The target is a stress-response A/B barrel domain-containing protein, or possibly one domain of it: MILHCVWIRFKATLRPEERAAIYAALAALRDVIPGMVSVSCGPNVSPEGLQGGFLDGFVVTFENADARDRYLVHPDHVAVGKRIVTAAEGGVSGLLVFDLAT

The starting binder is a nanobody, numbered sequentially rather than by an antibody scheme: QVQLQESGGGLVQAGGSLKLSCTASGLTGGFPYSGWFRQIARKKREFVASINAYEDKTNYLDSVKGRFIISRDDAKNTLYLQMNSLKPEDTAVYYCAATVNLRPGRREEGYKYWGQGTQVTVSS

Predicted structure:
């Protein structure tokens, strides 16, 4: 399996309803993109003070690397990805991506 | 399976123009990074232009800046290279390239998918 972990520094001006809409759009991808085992989105609730400014994020679990690769180029994901990059502080610089193989 | 196909190459006089197209099949929506490379004889493929679909940013080889324009039509899943004020030194096989890498750089190793190439010949 692949855990696709994306940590996000959203812009301070991003409205809570737009953040919720982005997370809803990510969750909905599971209904249309094969090989997505699960999607979890939400705030970073760690109490340890080690967030590095990444206060939000999501994790997508894929069956395998081929499923992750098909997701990355799927048009519905690309549309959501554009929304995320636009909403992120510094664009792509506001993202931290870690793909864990299990 | 993703496949890239270039078209629009040919013979043109110096000072003329050509517009290259690249269509992607087996894929809808497009890649975050797409670009054009060119190859003269047996040399390494040289970066020409790229476009970042997520941030709508373009990047150009210095020698083509102001003469070449990269663009995309997402509805047609097509990448373009408008080549103006062509010079004989622009003669090459032009390749379309794409990747999911958001920081591919200017080297061919940063791109995973490639077309078969289209010949552009600029006569003096």
């Amino acid at each position: 399996m692949i855990l696709h972990c994306v940590w996000i520094r959203f812009k301070a001006t991003l409205r809570p309803e737009e953040r919720a809409a982005i997370y809803a759009a990510l969750a909905a991808l599971r209904d249309v993109i094969p090989g997505m085992v699960s999607v979890s989105c939400g705030p970073n609730v760690s109490p340890e003070g080690l967030q590095g400014g990444f206060l939000d994020g999501f994790v997508v679990t894929f069956e395998n690397a081929d499923a992750r690769d098909r997701y990355l180029v799927h048009p519905d994901h690309v549309a959501v990805g554009k929304r995320i990059v636009t909403a992120a502080e510094g664009g792509v610089s506001g993202l931290l991506v870690f793909d864990l193989a299990t | 399976q993703v496949q890239l196909q270039e078209s629009g190459g040919g013979l043109v006089q110096a000072g003329g123009s050509l517009k290259l197209s690249c269509t992607a099949s087996g894929l809808t929506g497009g890649f975050p990074y797409s670009g054009w490379f060119r190859q003269i004889a047996r040399k390494k493929r040289e970066f020409v232009a790229s476009i970042n679909a997520y941030e709508d940013k373009t990047n150009y080889l210095d020698s083509v800046k102001g003469r070449f324009i990269i663009s995309r039509d997402d509805a047609k899943n097509t990448l373009y290279l408008q080549m103006n004020s062509l010079k004989p030194e622009d003669t090459a096989v032009y390749y379309c390239a794409a990747t999911v890498n958001l920081r591919p750089g200017r080297r061919e190793e940063g791109y995973k998918y490639w077309g078969q190439g289209t010949q552009v010949t600029v006569s003096s």

The site lies on the target's helices, where hydrophobic Leu72, Val73, Val78, Val85 and Val92 sit among charged residues such as Asp69, Arg70 and Lys82. The binder's CDR1 loop rests Leu27 and Phe31 on the target's Val73. In CDR2, Tyr54 lies across the target's Val78, Gly81, Lys82 and Val85, while Glu55 meets its Val85 and Val92. The binder's CDR3 residues Val100 and Leu102 touch the target's Leu72 and Val92, respectively, and framework Asp74 forms a salt bridge with the target's Lys82.

None of these binders was made or tested, and every structure and binding effect is a prediction. Each candidate carries one or more mutations and is compared with the parent, the best design up to that point.

What happens with isoleucine in place of Arg103, in CDR3? Predicted binding is unchanged. The arginine only grazes the target's Val92 and Ser93, and isoleucine makes no lasting contact. A backbone hydrogen bond appears between the binder's Gly30 and the target's Val73, without evident benefit. The parent stays.

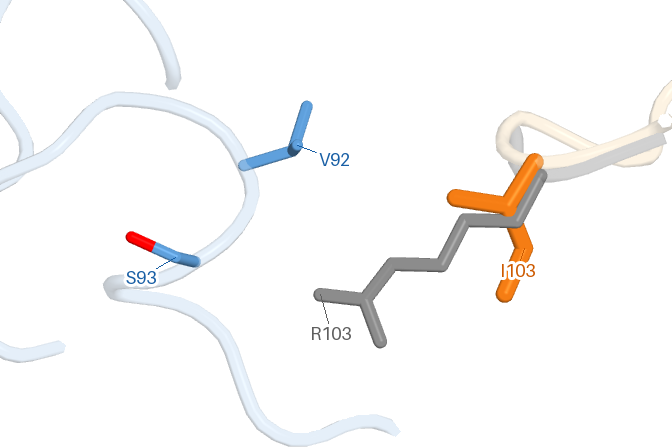
Isoleucine (orange) in place of Arg103 (gray), with the target's Val92 and Ser93 (blue). Only one of the repeated predictions is pictured each time, with dashes for its possible hydrogen bonds; the text counts only contacts that most of the models share.

How does a candidate fare with aspartate in place of Leu27, tyrosine in place of Thr28 and valine in place of Gly30, all in CDR1, plus serine in place of Tyr54 in CDR2? It ranks worse and is dropped. The parent's Thr28 and Gly30 only skim the target, but Leu27 and Tyr54 cover its valines, a job for which aspartate and serine seem poorly suited. No reliable pose emerges, however, and no single mutation can be blamed.

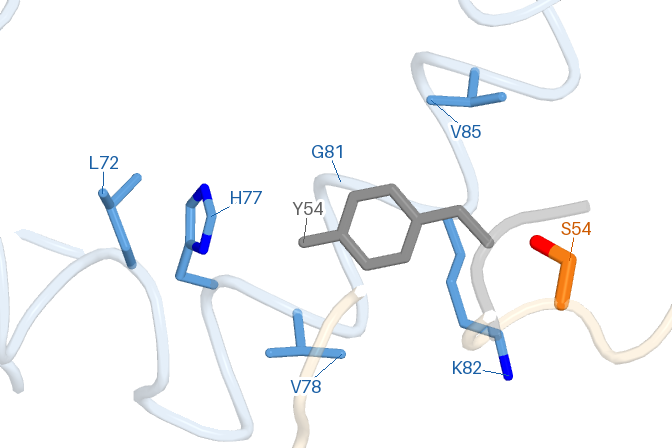
Serine in place of Tyr54, laid onto the parent's pose, with the target's Val78, Gly81, Lys82 and Val85.

What about serine in place of Gly29, in CDR1? This is predicted to be tolerated, without a gain. Glycine's faint contact with the target's Pro75 disappears, and the binder's Leu27 slips off the target's Val73. The loop appears able to absorb the adjustment, and the parent is kept.

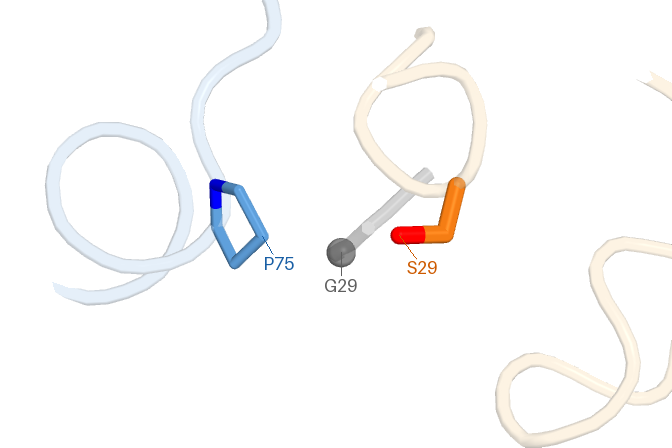
Serine in place of Gly29, with the target's Pro75.

Does leucine in place of Arg103 make a difference? The candidate ranks about level with the parent, which stays. Like isoleucine, leucine gives up the light touch on the target's Val92 and Ser93 and finds no steady partner. A hydrophobic side chain presumably earns little unless it reaches a surface to cover.

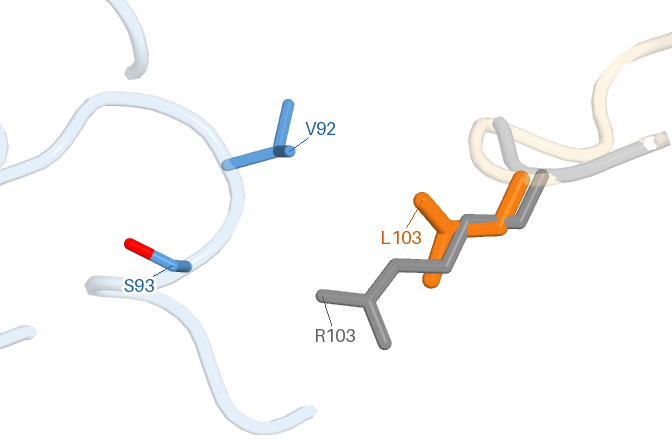
Leucine in place of Arg103, with the target's Val92 and Ser93.

And threonine in place of Gly29? Predicted binding is again unchanged, so the glycine remains. Threonine brushes the target's Val73 where glycine brushed Pro75, trading one marginal contact for another.

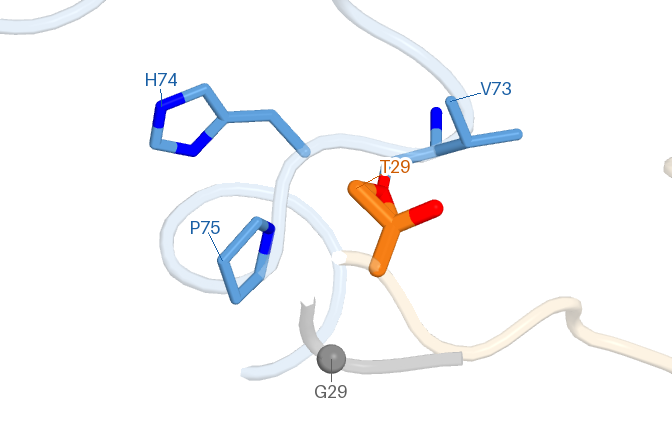
Threonine in place of Gly29, with the target's Val73, His74 and Pro75.

What comes of phenylalanine in place of Tyr54? The mutation is predicted to be tolerated, though it is not carried forward. The ring still covers the target's Val78, Gly81 and Val85, losing only Lys82. Because glycine has no side chain, Gly81 leaves room for a flat ring against the helix, and the tyrosine hydroxyl appears dispensable.

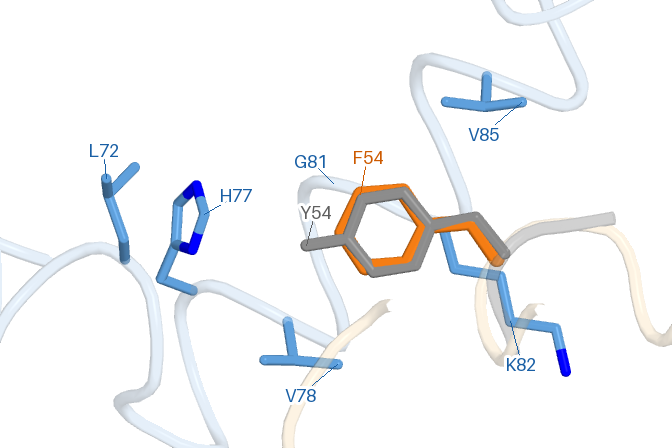
Phenylalanine in place of Tyr54, with the target's Val78, Gly81, Lys82 and Val85.

How does histidine in place of Tyr54 compare? Predicted binding is weaker, and tyrosine is retained. The candidate cannot be placed on the target with confidence, so its contacts are unknown. A smaller, more polar ring is probably a poorer cover for the target's Val78 and Val85 than tyrosine or phenylalanine.

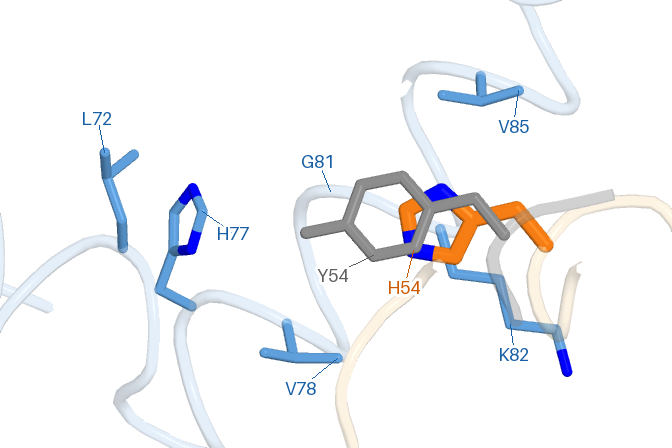
Histidine in place of Tyr54, with the target's Val78, Gly81, Lys82 and Val85.

What does histidine do in place of Phe31, in CDR1? Here it is predicted to be tolerated, and the parent stands. Both rings rest on the target's Val73, which suggests that this contact accepts some polarity.

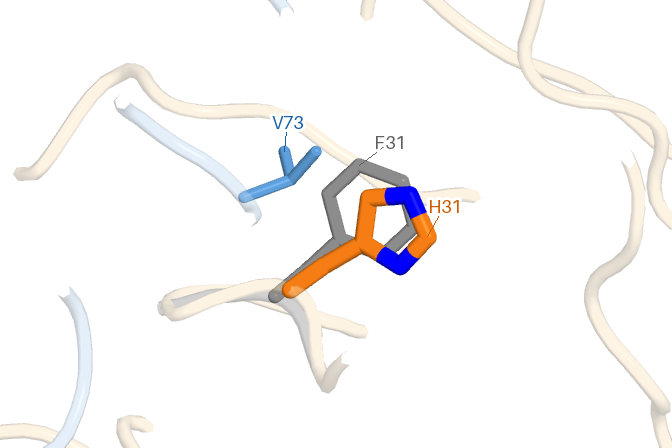
Histidine in place of Phe31, with the target's Val73.

What is the effect of threonine in place of Gly30? Predicted binding is stronger, and this candidate becomes the parent. Glycine only skims the target's Val73 and Val78, whereas threonine presses against Val78 and forms a backbone-to-backbone hydrogen bond with Val73. That bond appeared earlier without a gain, so the added packing, or a less flexible loop, may be what matters. The binder's Leu102 loses contact with the target's Val92, evidently an affordable cost.

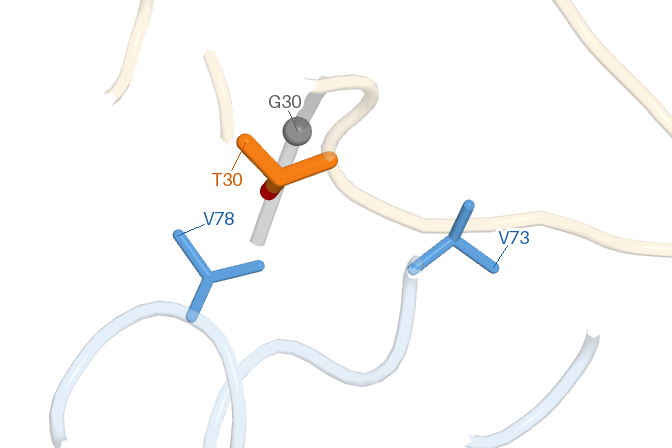
Threonine in place of Gly30, with the target's Val73 and Val78.

With Thr30 present, what about phenylalanine in place of Leu27? It is computed to be unfavorable and is set aside. Leucine now lies against both Arg70 and Val73 of the target, while phenylalanine keeps only Val73. The rigid ring may conform less well to this stretch of helix.

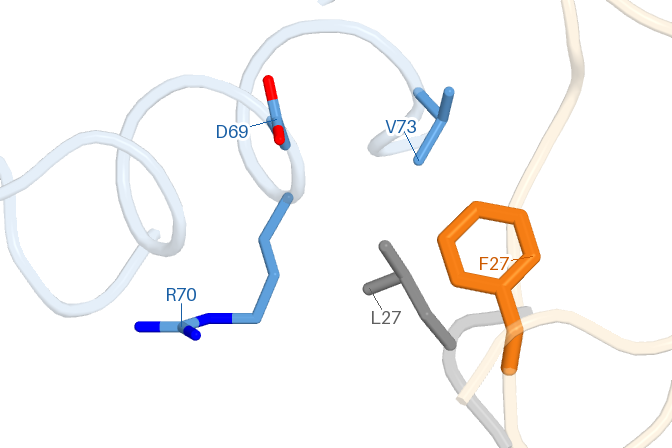
Phenylalanine in place of Leu27, with the target's Asp69, Arg70 and Val73.

What follows from arginine in place of Gly29? Predicted binding is sharply reduced, so the parent holds. Glycine sits in slight contact with the target's Val73, and with arginine there is no dependable pose. The long, charged side chain may crowd the interface, or the loop may now need glycine's backbone freedom.

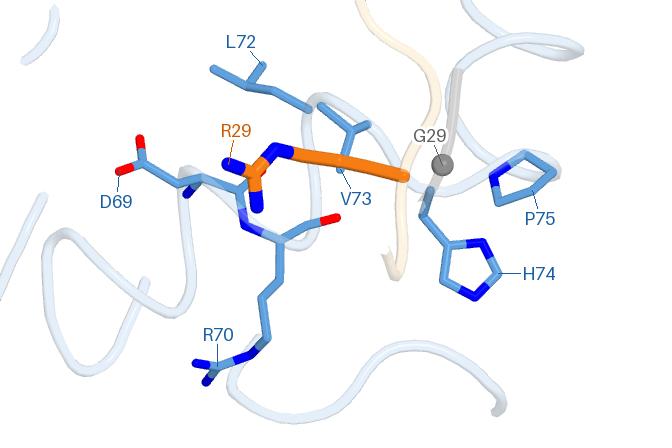
Arginine in place of Gly29, laid onto the parent's pose, with the target's Val73 and its neighbors.

And arginine in place of Leu27? This candidate ranks about the same and is not adopted. Leucine's packing gives way to glancing contacts with the target's Asp69, Arg70 and Val73. Meanwhile, the binder's Glu55 and Leu102 settle against the target's Val85 and Val92, respectively, which may offset the loss.

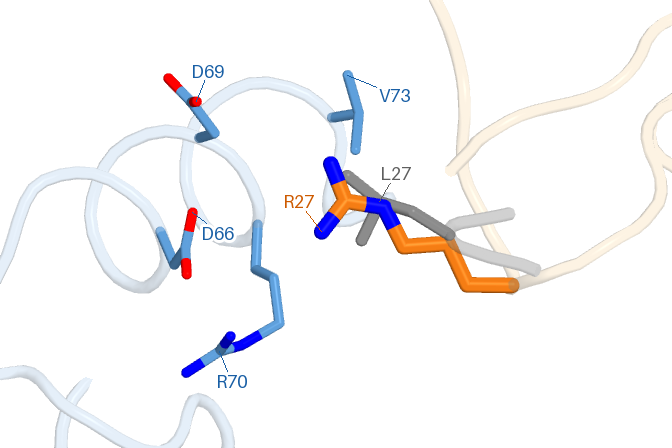
Arginine in place of Leu27, with the target's Asp66, Asp69, Arg70 and Val73.

What happens with tyrosine in place of Phe31? Predicted binding is improved, and the new parent carries both Thr30 and Tyr31. The ring rests on the target's Val73 as before, and the binder's Leu27 extends its contact to the target's Asp69. The loop may be seated a little better, but the contacts do not show what the hydroxyl contributes.

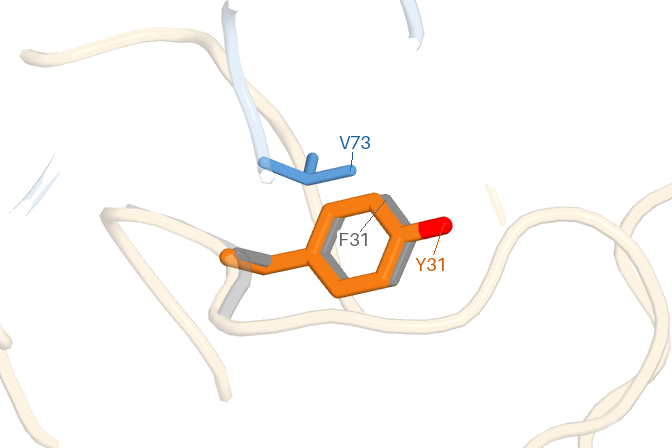
Tyrosine in place of Phe31, with the target's Val73.

How does asparagine fare in place of Tyr54? It is predicted to be severely damaging and is discarded. Tyrosine covers the target's Val78, Gly81 and Val85 in this parent, while the candidate has no trustworthy pose. Together with the phenylalanine and histidine results, this suggests that the patch needs a broad, largely nonpolar side chain.

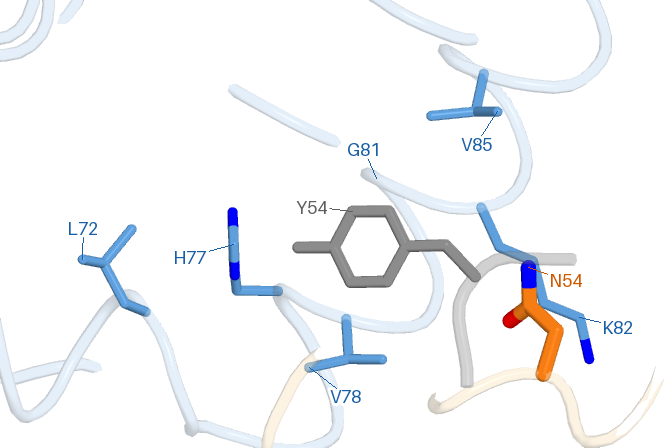
Asparagine in place of Tyr54, laid onto the parent's pose, with the target's Val78, Gly81 and Val85.

What does serine in place of Gly29 do in the current parent? Predicted binding is much weaker, so glycine stays. Serine packs against the target's Val73, which glycine only grazed, and the binder's Thr28 meets the target's Pro75, but Leu27 loses both Asp69 and Val73 of the target. The same mutation was tolerated in the starting design. A plausible reading is that a loop carrying Thr30 depends on its remaining glycine to hold a useful shape.

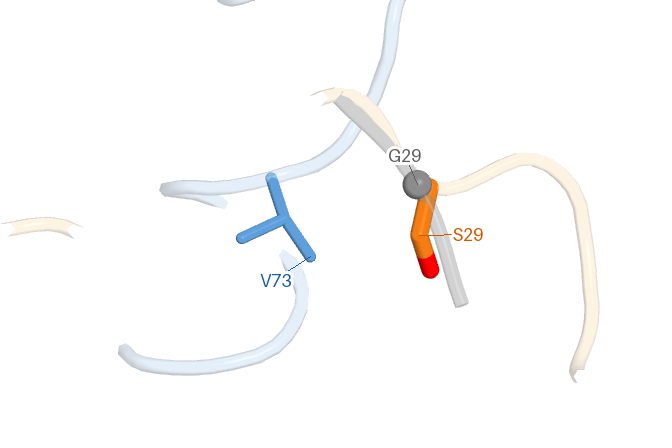
Serine in place of Gly29, with the target's Val73.

What about threonine in place of Leu27? The candidate ranks worse and is left behind. Leucine spans the target's Asp69, Arg70 and Val73, whereas the shorter threonine scarcely reaches Val73. The binder's Thr30 also lifts off the target's Val78, a loss that Glu55's new contact with the target's Val85 apparently cannot repay.

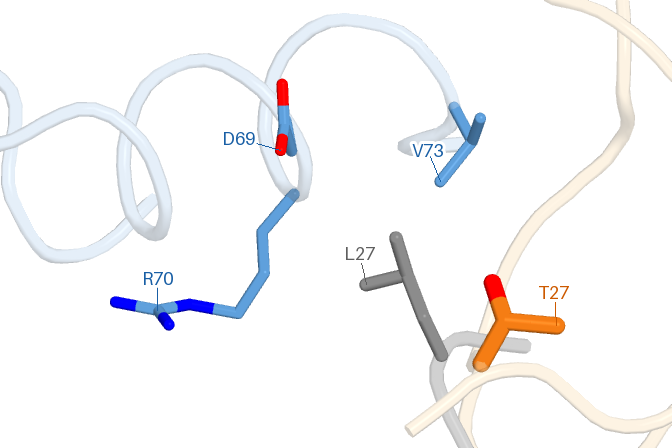
Threonine in place of Leu27, with the target's Asp69, Arg70 and Val73.

What results from combining alanine in place of Pro32 in CDR1, phenylalanine in place of Asn52 and threonine in place of Ala53 in CDR2, and alanine in place of Pro104 in CDR3? Predicted binding is much stronger, and all four are kept. Phe52 packs on the target's Val92, where asparagine had no steady contact, and Tyr54 regains the target's Lys82. Thr53, like the alanine before it, only brushes the target's Val78 and Lys82. Positions 32 and 104 make no lasting contact before or after, though removing prolines could let the loops relax. The new hydrophobic contact is an appealing explanation, but the credit cannot be divided among the mutations.

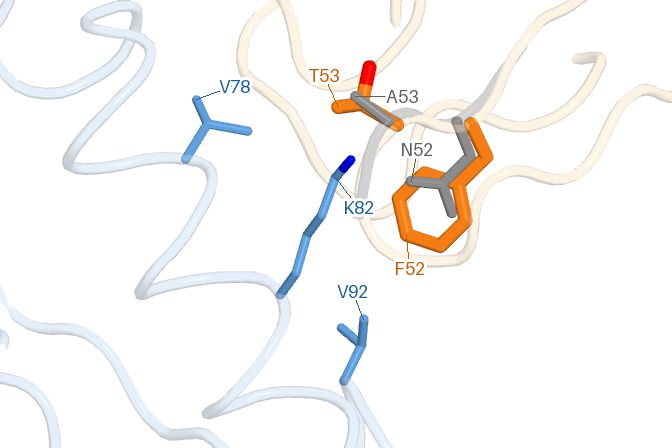
Threonine in place of Ala53 and phenylalanine in place of Asn52, with the target's Val78, Lys82 and Val92.

This candidate is the best overall, with a confidently modelled interface and predicted binding far stronger than at the start: QVQLQESGGGLVQAGGSLKLSCTASGLTGTYAYSGWFRQIARKKREFVASIFTYEDKTNYLDSVKGRFIISRDDAKNTLYLQMNSLKPEDTAVYYCAATVNLRAGRREEGYKYWGQGTQVTVSS

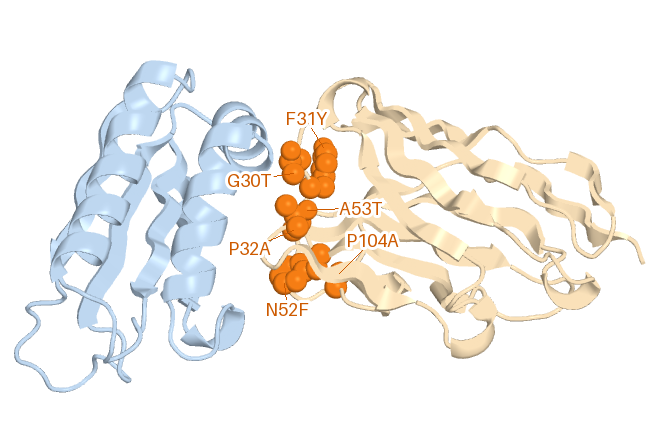
The final complex, with the target in pale blue, the binder in pale orange and the side chains that differ from the start as orange spheres.

The predictions favor a binder that covers the target's helical valines. Around Val73, they favor leucine at binder position 27, threonine at 30, with its backbone hydrogen bond and packing on the target's Val78, and tyrosine at 31. The target's Gly81 and Val85 call for a large aromatic ring at binder position 54, either tyrosine or phenylalanine. In the best design, the binder's Phe52, Leu102 and Arg103 gather on the target's Val92, Val100 covers the target's Leu72, and Asp56 forms a salt bridge with the target's Lys82, although the worth of each of these contacts is not established.

The predictions argue against smaller, polar residues at binder position 54, against phenylalanine or threonine at 27, and against replacing Gly29 once Thr30 is present. They show no gain from an aliphatic side chain at 103.